User: A lysine on one of the target's helices takes a hydrogen bond from my nanobody's CDR2. The target is a bacterial peptidoglycan binding-like domain-containing protein. What surrounds that lysine, and what else does the nanobody touch?

Target sequence: MSNNSEIKCLQTFLKSQGVDIYPEGFVTGYFGSLTRSAVIRFQEKYRVEILAPLGLFSGTGVVGPATRIKINFFLSDG

Starting nanobody: QVKLQQSGGGLVQPGGSLRLSCAASESLSSFNIMGWYRQAPGNQRELVATITSGRSAYYADSVKGRFTISRDNAKNTVYLQMNNLEPGDTAVYYCNLEVPRRGFRLDEYWGQGTQVTVSS

Structure prediction before any mutation:
């Protein structure tokens, strides 16, 4: 995920999930360590939907297909 | 196309107060973030404050304790109450609306800007 706009969309979404997910809340357009940690927390909050189907216990911090599907469930069609 | 109509702003003495308003032209039923950015001459546009449709607020360190962001979702309007204004707050203030969409797209809208000048 190298598109600045896609990263901003991700960061905006993570901010919407609350301080327990993304306490820093920066919408920079750069996927850095704070954003990665927020993705991990999001994945672990929704472990049943995101991680369990992949056979994983811990968050990966990688926004792959399963993570994208869960995020898109929260987002509206544009 | 969503349009953002800004109001407020103007000239004020140091220590004074102003309230900025920004109304979106359409009702917004999906998650979104509204906020305020500012730009002084010779500087990059900087974040001042944001507030989610769930009313979670963020502030830049330079304005914490002096500025308060709020929103009225029924009126599709965001407000910035600016207290204890300082000359360093002089800038053009821009309203911003961000709407994350499926497919990791971001719809982004900007107001036209309003001048805030803090001078004795």
């Amino acid at each position: 995920m190298s598109n600045n706009s896609e990263i901003k969309c991700l960061q905006t979404f993570l901010k919407s999930q609350g301080v327990d997910i993304y306490p820093e809340g920066f919408v920079t357009g750069y996927f850095g360590s704070l954003t990665r940690s927020a993705v991990i927390r999001f994945q672990e909050k929704y472990r049943v939907e995101i991680l369990a189907p992949l056979g994983l216990f811990s968050g990966t911090g990688v926004v792959g297909p399963a993570t994208r599907i869960k995020i898109n469930f929260f987002l509206s069609d544009g | 196309q969503v349009k953002l109509q800004q109001s407020g702003g103007g000239l004020v003495q140091p220590g004074g107060s102003l309230r900025l308003s920004c109304a979106a032209s359409e009702s917004l039923s999906s998650f979104n973030i509204m906020g305020w950015y500012r730009q002084a001459p010779g500087n990059q546009r900087e974040l001042v404050a944001t507030i989610t449709s769930g009313r979670s607020a963020y502030y830049a360190d330079s304005v914490k304790g002096r500025f308060t962001i709020s929103r009225d979702n029924a009126k599709n309007t965001v407000y910035l109450q600016m207290n204890n204004l300082e000359p360093g707050d002089t800038a053009v203030y821009y309203c911003n609306l961000e709407v994350p969409r499926r497919g990791f797209r971001l719809d982004e809208y900007w107001g036209q800007g309003t001048q805030v000048t803090v001078s004795s």

Reply: All structures and outcomes here are computed, and none is measured. Numbering is sequential along each chain, not by an antibody scheme.

That lysine, the target's Lys15, bonds to the binder's Thr50 and lies against its Ile33 and Tyr58. CDR3 reaches along the same helix and across to another, with the binder's Phe104 among target residues Met1, Glu6, Leu10, Val63, Arg68 and Ile71. Each variant is compared with the parent sequence, the best design up to that point.

User: What does F104E do in CDR3?

Reply: It brings a large predicted loss. The binder's Phe104 ring rests against the target's Leu10, Val63 and Ile71, whereas the glutamate variant has no reliable pose. Burying a charge among those nonpolar side chains is probably costly, even with the target's Arg68 nearby.

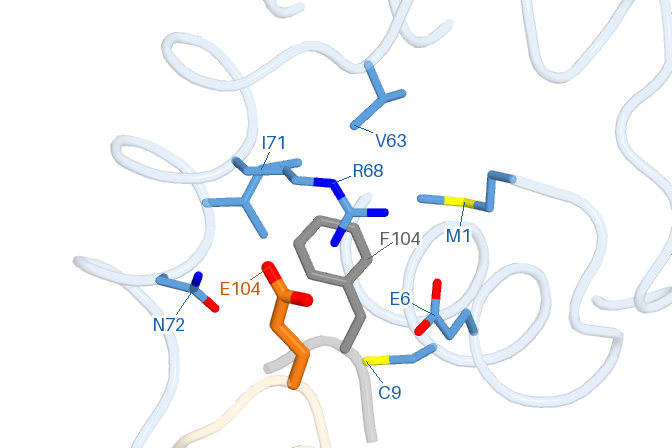
F104E laid onto the parent's pose, with the old side chain gray, the new one orange and target residues, including Val63, Arg68 and Ile71, blue. The close-ups each come from a single predicted structure, whose polar contacts are dashed; the description keeps to bonds found in a majority of the models.

User: And F104G?

Reply: Predicted binding is sharply reduced, and the model cannot place the nanobody with confidence. Glycine adds no charge, so simply losing the ring seems enough to do harm, perhaps along with a floppier loop.

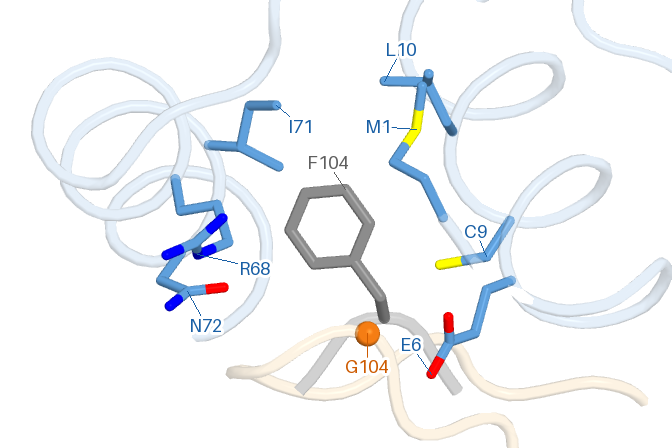
F104G with the target's Leu10, Arg68 and Ile71.

User: How does E98L, early in CDR3, fare?

Reply: This replacement is predicted to boost binding greatly, and the variant becomes the parent sequence. The binder's Glu98 only grazes the target's Thr12 and Val27, while leucine settles against Val27. A nonpolar side chain plausibly suits that valine better than a carboxylate does. A salt bridge also appears between the binder's Glu108 and the target's Lys8.

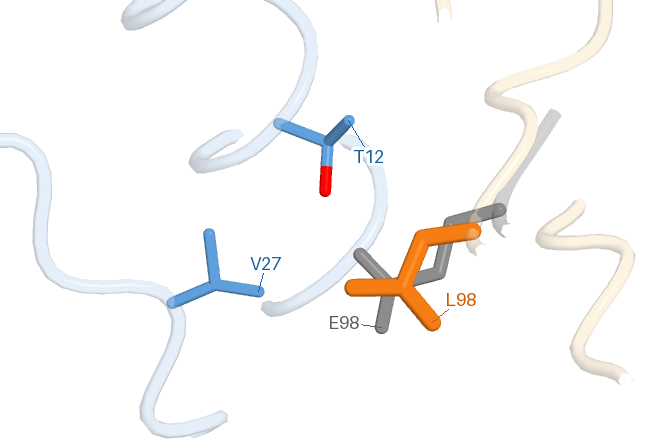
E98L with the target's Thr12 and Val27.

User: What about R101E?

Reply: The result is a large predicted loss. The binder's Arg101 lies against Gly78 at the end of the target chain, and with glutamate no dependable pose emerges. The reversed charge may be repelled by the target's neighboring Asp77.

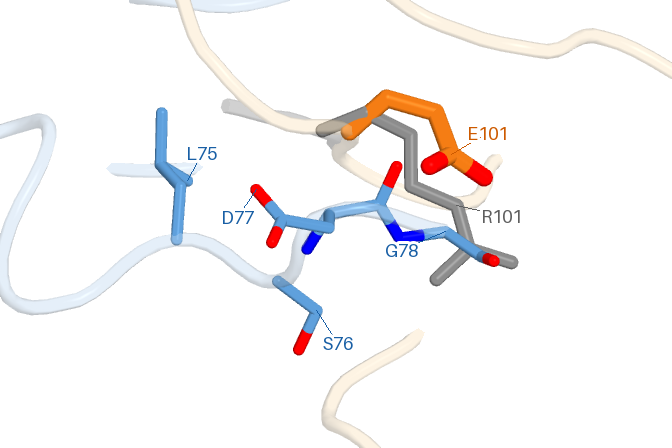
R101E laid onto the parent's pose, with the target's Ser76, Asp77 and Gly78.

User: What happens with F104I?

Reply: It is predicted to diminish binding severely. The binder's Phe104, which now also touches the target's Asn72, gives way to a shorter, branched side chain, and the pose becomes uncertain. Being hydrophobic is apparently not enough here, so shape and reach probably matter too.

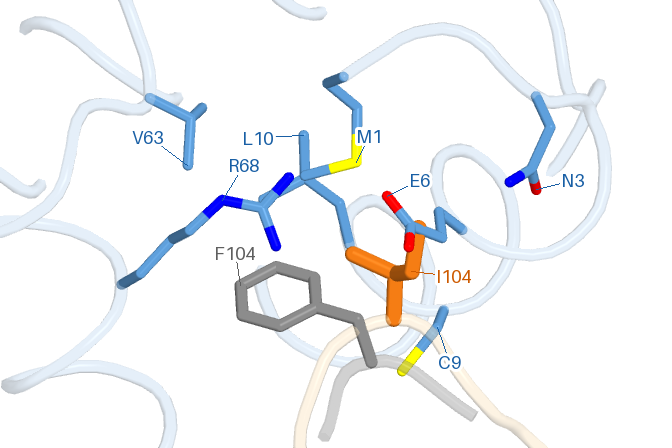
F104I laid onto the parent's pose, with the target's Met1, Leu10 and Val63.

User: And P100N, in the same loop?

Reply: Predicted binding is greatly reduced. The binder's Pro100 nestles against the target's Thr12 and Leu75, but the asparagine variant finds no convincing placement. Proline offers a nonpolar surface and restrains the backbone, and either could be what is missed.

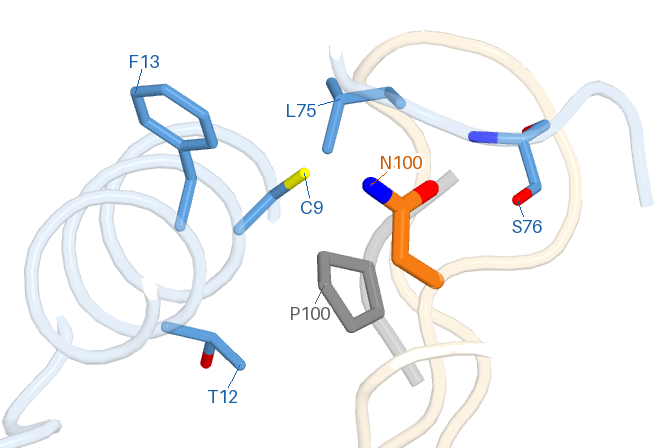
P100N superimposed on the parent's pose, with the target's Thr12, Phe13 and Leu75.

User: In CDR1, what does I33Y do?

Reply: It gives a large predicted loss. Tyrosine keeps the isoleucine's contacts with the target's Thr12 and Lys15 and reaches Val27 too, but the salt bridge from binder Glu108 to target Lys8 disappears. The bulkier ring may shift how the nanobody sits, so an added contact need not mean a better fit.

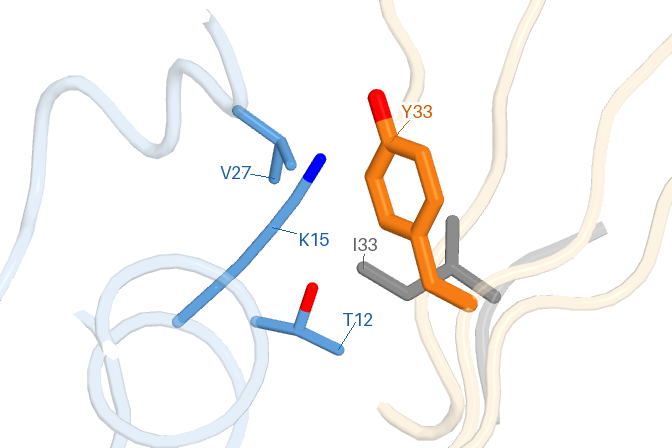
I33Y with the target's Thr12, Lys15 and Val27.

User: How about F31G?

Reply: This replacement is predicted to diminish binding strongly. The binder's Phe31 covers the target's Thr12 and Ser16, and the glycine variant lacks a trustworthy pose. The ring probably helps seat CDR1 against that helix.

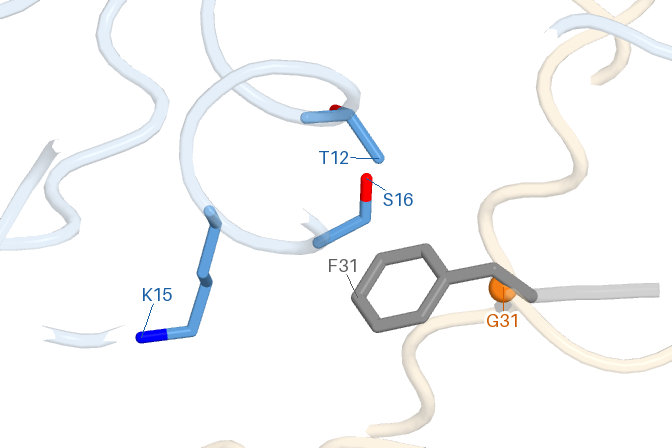
F31G laid onto the parent's pose, with the target's Thr12, Lys15 and Ser16.

User: What is the outcome of E108S, late in CDR3?

Reply: A large predicted loss follows. The binder's Glu108 pairs with the target's Lys8, which short, neutral serine cannot do in the same way, and the model no longer settles on a pose. The missing charge may be responsible, though an effect on the loop's shape is also possible.

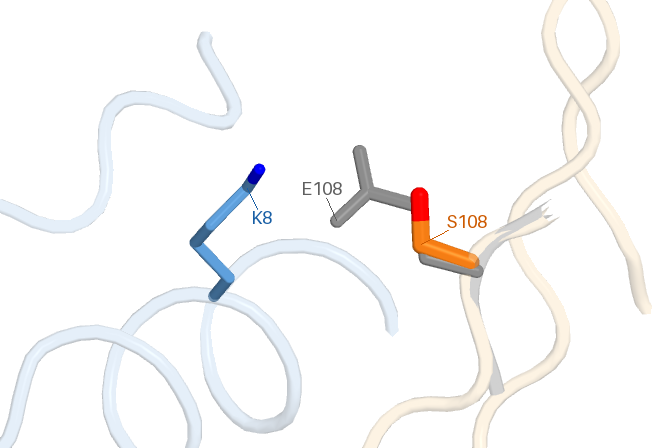
E108S laid onto the parent's pose, with the target's Lys8.

User: And F104Q?

Reply: Predicted binding is much reduced, with no reliable pose. Glutamine is neutral and fairly long, but its polar amide is probably a poor substitute for a ring against the target's Leu10, Val63 and Ile71.

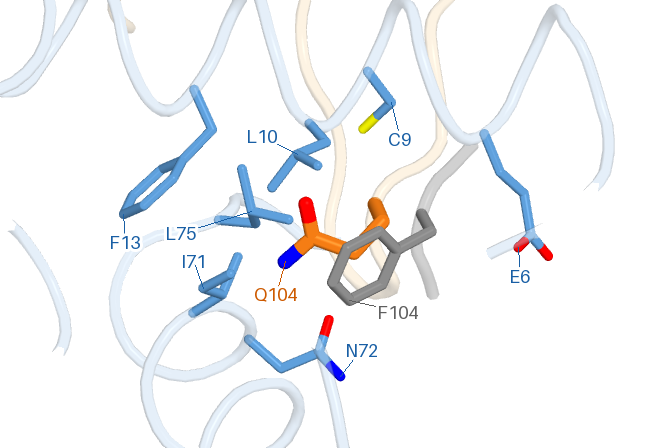
F104Q superimposed on the parent's pose, with the target's Leu10, Ile71 and Asn72.

User: What does Y58N do in CDR2?

Reply: It yields a predicted gain and is carried into the parent sequence. By this stage the binder's Tyr58 leans on the target's Phe26 instead of its original partners. Asparagine trades that contact for a hydrogen bond to the target's Lys15. Its amide oxygen can accept a bond from the lysine's ammonium group, which likely explains the benefit.

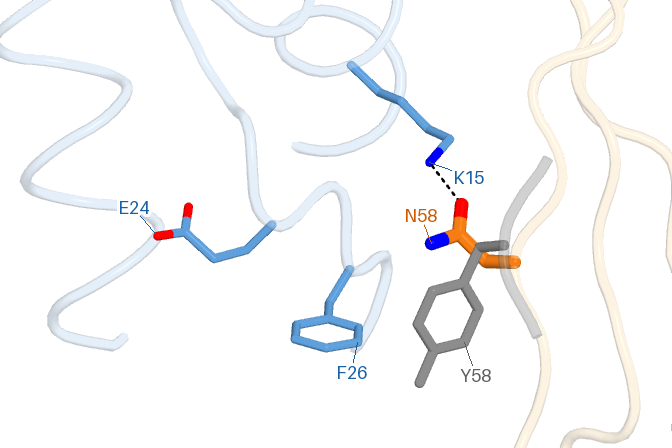
Y58N with the target's Lys15, Glu24 and Phe26.

User: Back in CDR3, what about L106F?

Reply: That is predicted to diminish binding considerably. The binder's Leu106 fits against the target's Lys8 and Cys9, while the phenylalanine variant cannot be placed confidently. A rigid ring may be too bulky for this spot on the helix.

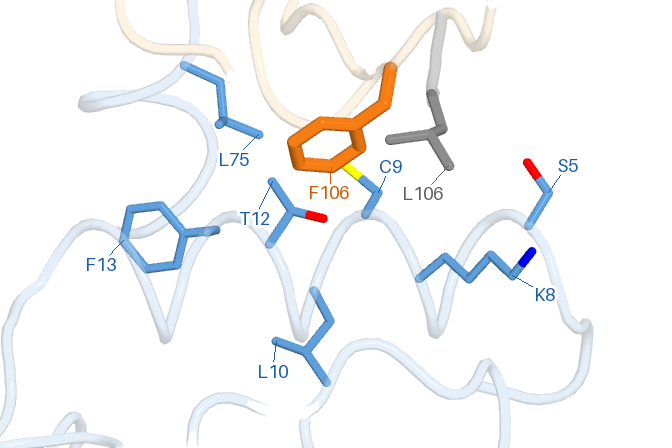
L106F laid onto the parent's pose, with the target's Lys8, Cys9 and Thr12.

User: And L106G?

Reply: This too is a large predicted loss. Glycine only brushes the target's Ser5 and Cys9. Elsewhere the binder's Leu47 meets target Phe26 and its Leu98 meets target Lys8, but its Arg101 loses a hydrogen bond to target Ser76. With both a larger and a smaller residue faring badly, leucine's size seems well matched here.

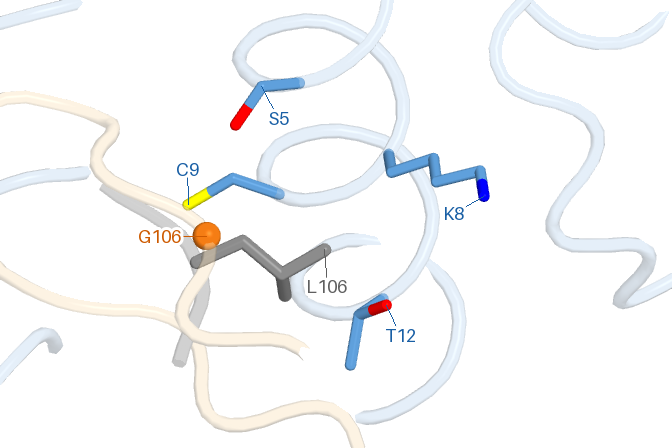
L106G with the target's Ser5, Lys8 and Cys9.

User: How does F104W compare?

Reply: Predicted binding is reduced by a wide margin. Tryptophan touches the same target residues as phenylalanine, and the binder's Arg102 even adds a hydrogen bond to the backbone of target Phe73. The contacts do not explain the loss, although the larger ring may fit less comfortably.

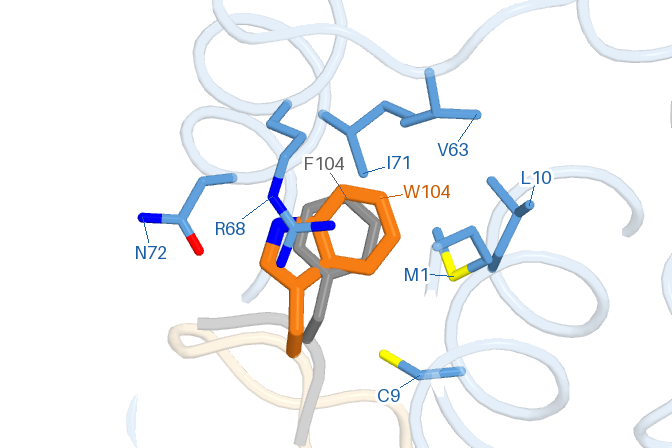
F104W with the target's Leu10, Val63 and Ile71.

User: What does S30R do in CDR1?

Reply: Predicted binding is improved, so this variant becomes the parent sequence. The binder's Ser30 skims the target's Ser76, and arginine merely skims Phe74 instead. More happens elsewhere: binder Phe31 exchanges target Thr12 for Phe74, binder Pro100 gains target Phe13, and binder Leu106 gains target Thr12.

Two salt bridges vanish, from binder Arg102 to target Asp77 and from binder Glu108 to target Lys8. The benefit may therefore come from a shift toward nonpolar packing, more than from any contact of the arginine itself.

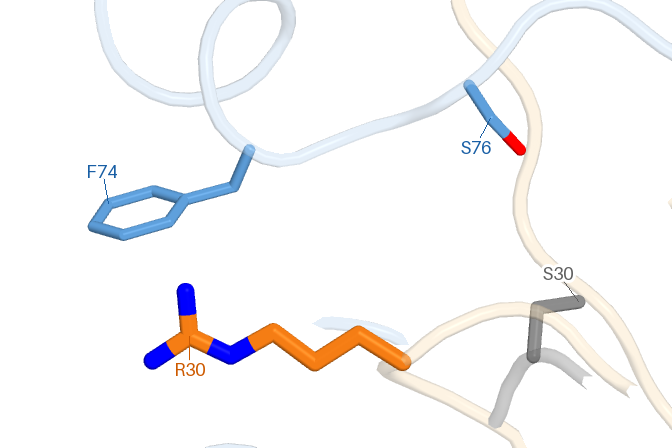
S30R with the target's Phe74 and Ser76.

User: And N32S, nearby?

Reply: It is predicted to boost binding and joins the parent sequence. The binder's Asn32 makes only glancing contact with the target's Ser16, and serine has no consistent partner on the target. However, binder Phe31 now reaches target Leu75, binder Ile33 reaches Ser16, and binder Leu98 regains Val27. The smaller side chain may let its neighbors settle closer.

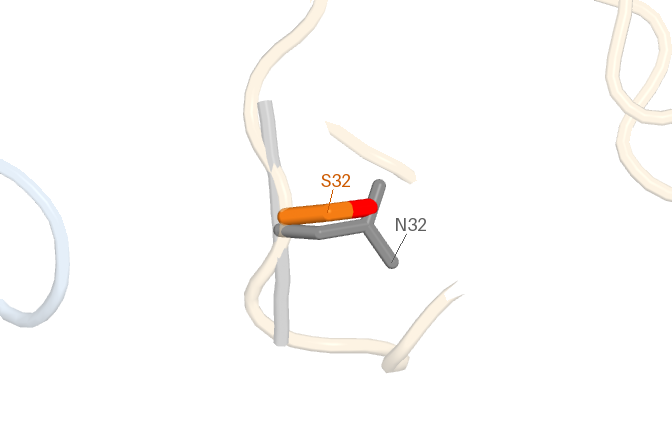
N32S, with no target residue near enough to be drawn.

User: What happens with R30S?

Reply: Predicted binding is essentially unchanged, and the parent sequence keeps its arginine. The binder's Arg30 lightly touches the target's Ser16, Phe74 and Asp77, while serine just brushes Ser16. With Ser32 present, the arginine seems to add little, so a replacement's value can depend on its neighbors.

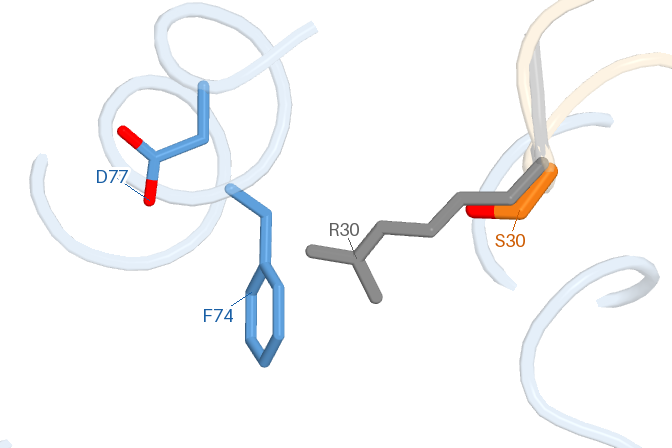
R30S with the target's Phe74 and Asp77.

User: Which design is best overall?

Reply: The one carrying S30R, N32S, Y58N and E98L. Its predicted binding is greatly improved over the starting nanobody, and its interface is modelled with confidence.

Final nanobody: QVKLQQSGGGLVQPGGSLRLSCAASESLSRFSIMGWYRQAPGNQRELVATITSGRSANYADSVKGRFTISRDNAKNTVYLQMNNLEPGDTAVYYCNLLVPRRGFRLDEYWGQGTQVTVSS

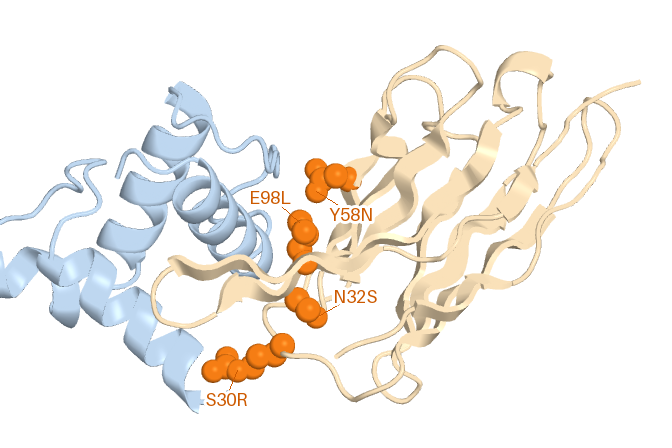
The whole final complex, with the target pale blue, the binder pale orange and the side chains that differ from the start as orange spheres.

User: So what does this target want from a binder?

Reply: The predictions favor well-fitted nonpolar side chains along its helices. Binder position 104 wants phenylalanine among the target's Leu10, Val63 and Ile71, since every charged, polar, smaller or larger alternative tried fares far worse. Proline suits binder position 100, against target Thr12, Phe13 and Leu75. Leucine suits both 106, against target Lys8, Cys9 and Thr12, and 98, beside target Val27. In CDR1, Phe31 covers the target's Phe13, Ser16, Phe74 and Leu75, with compact Ile33 nearby.

Polar groups are favored where they have a partner, as the binder's Thr50 and Asn58 do in the target's Lys15. Serine is preferred to asparagine at binder position 32, while 30 now accepts arginine or serine. Arg101 and Glu108 are best retained in the binder, although Glu108's salt bridge is absent from the final model.

The predictions argue against glutamate at binder positions 98, 101 and 104, glycine at 31, 104 and 106, and oversized rings at 33, 104 and 106.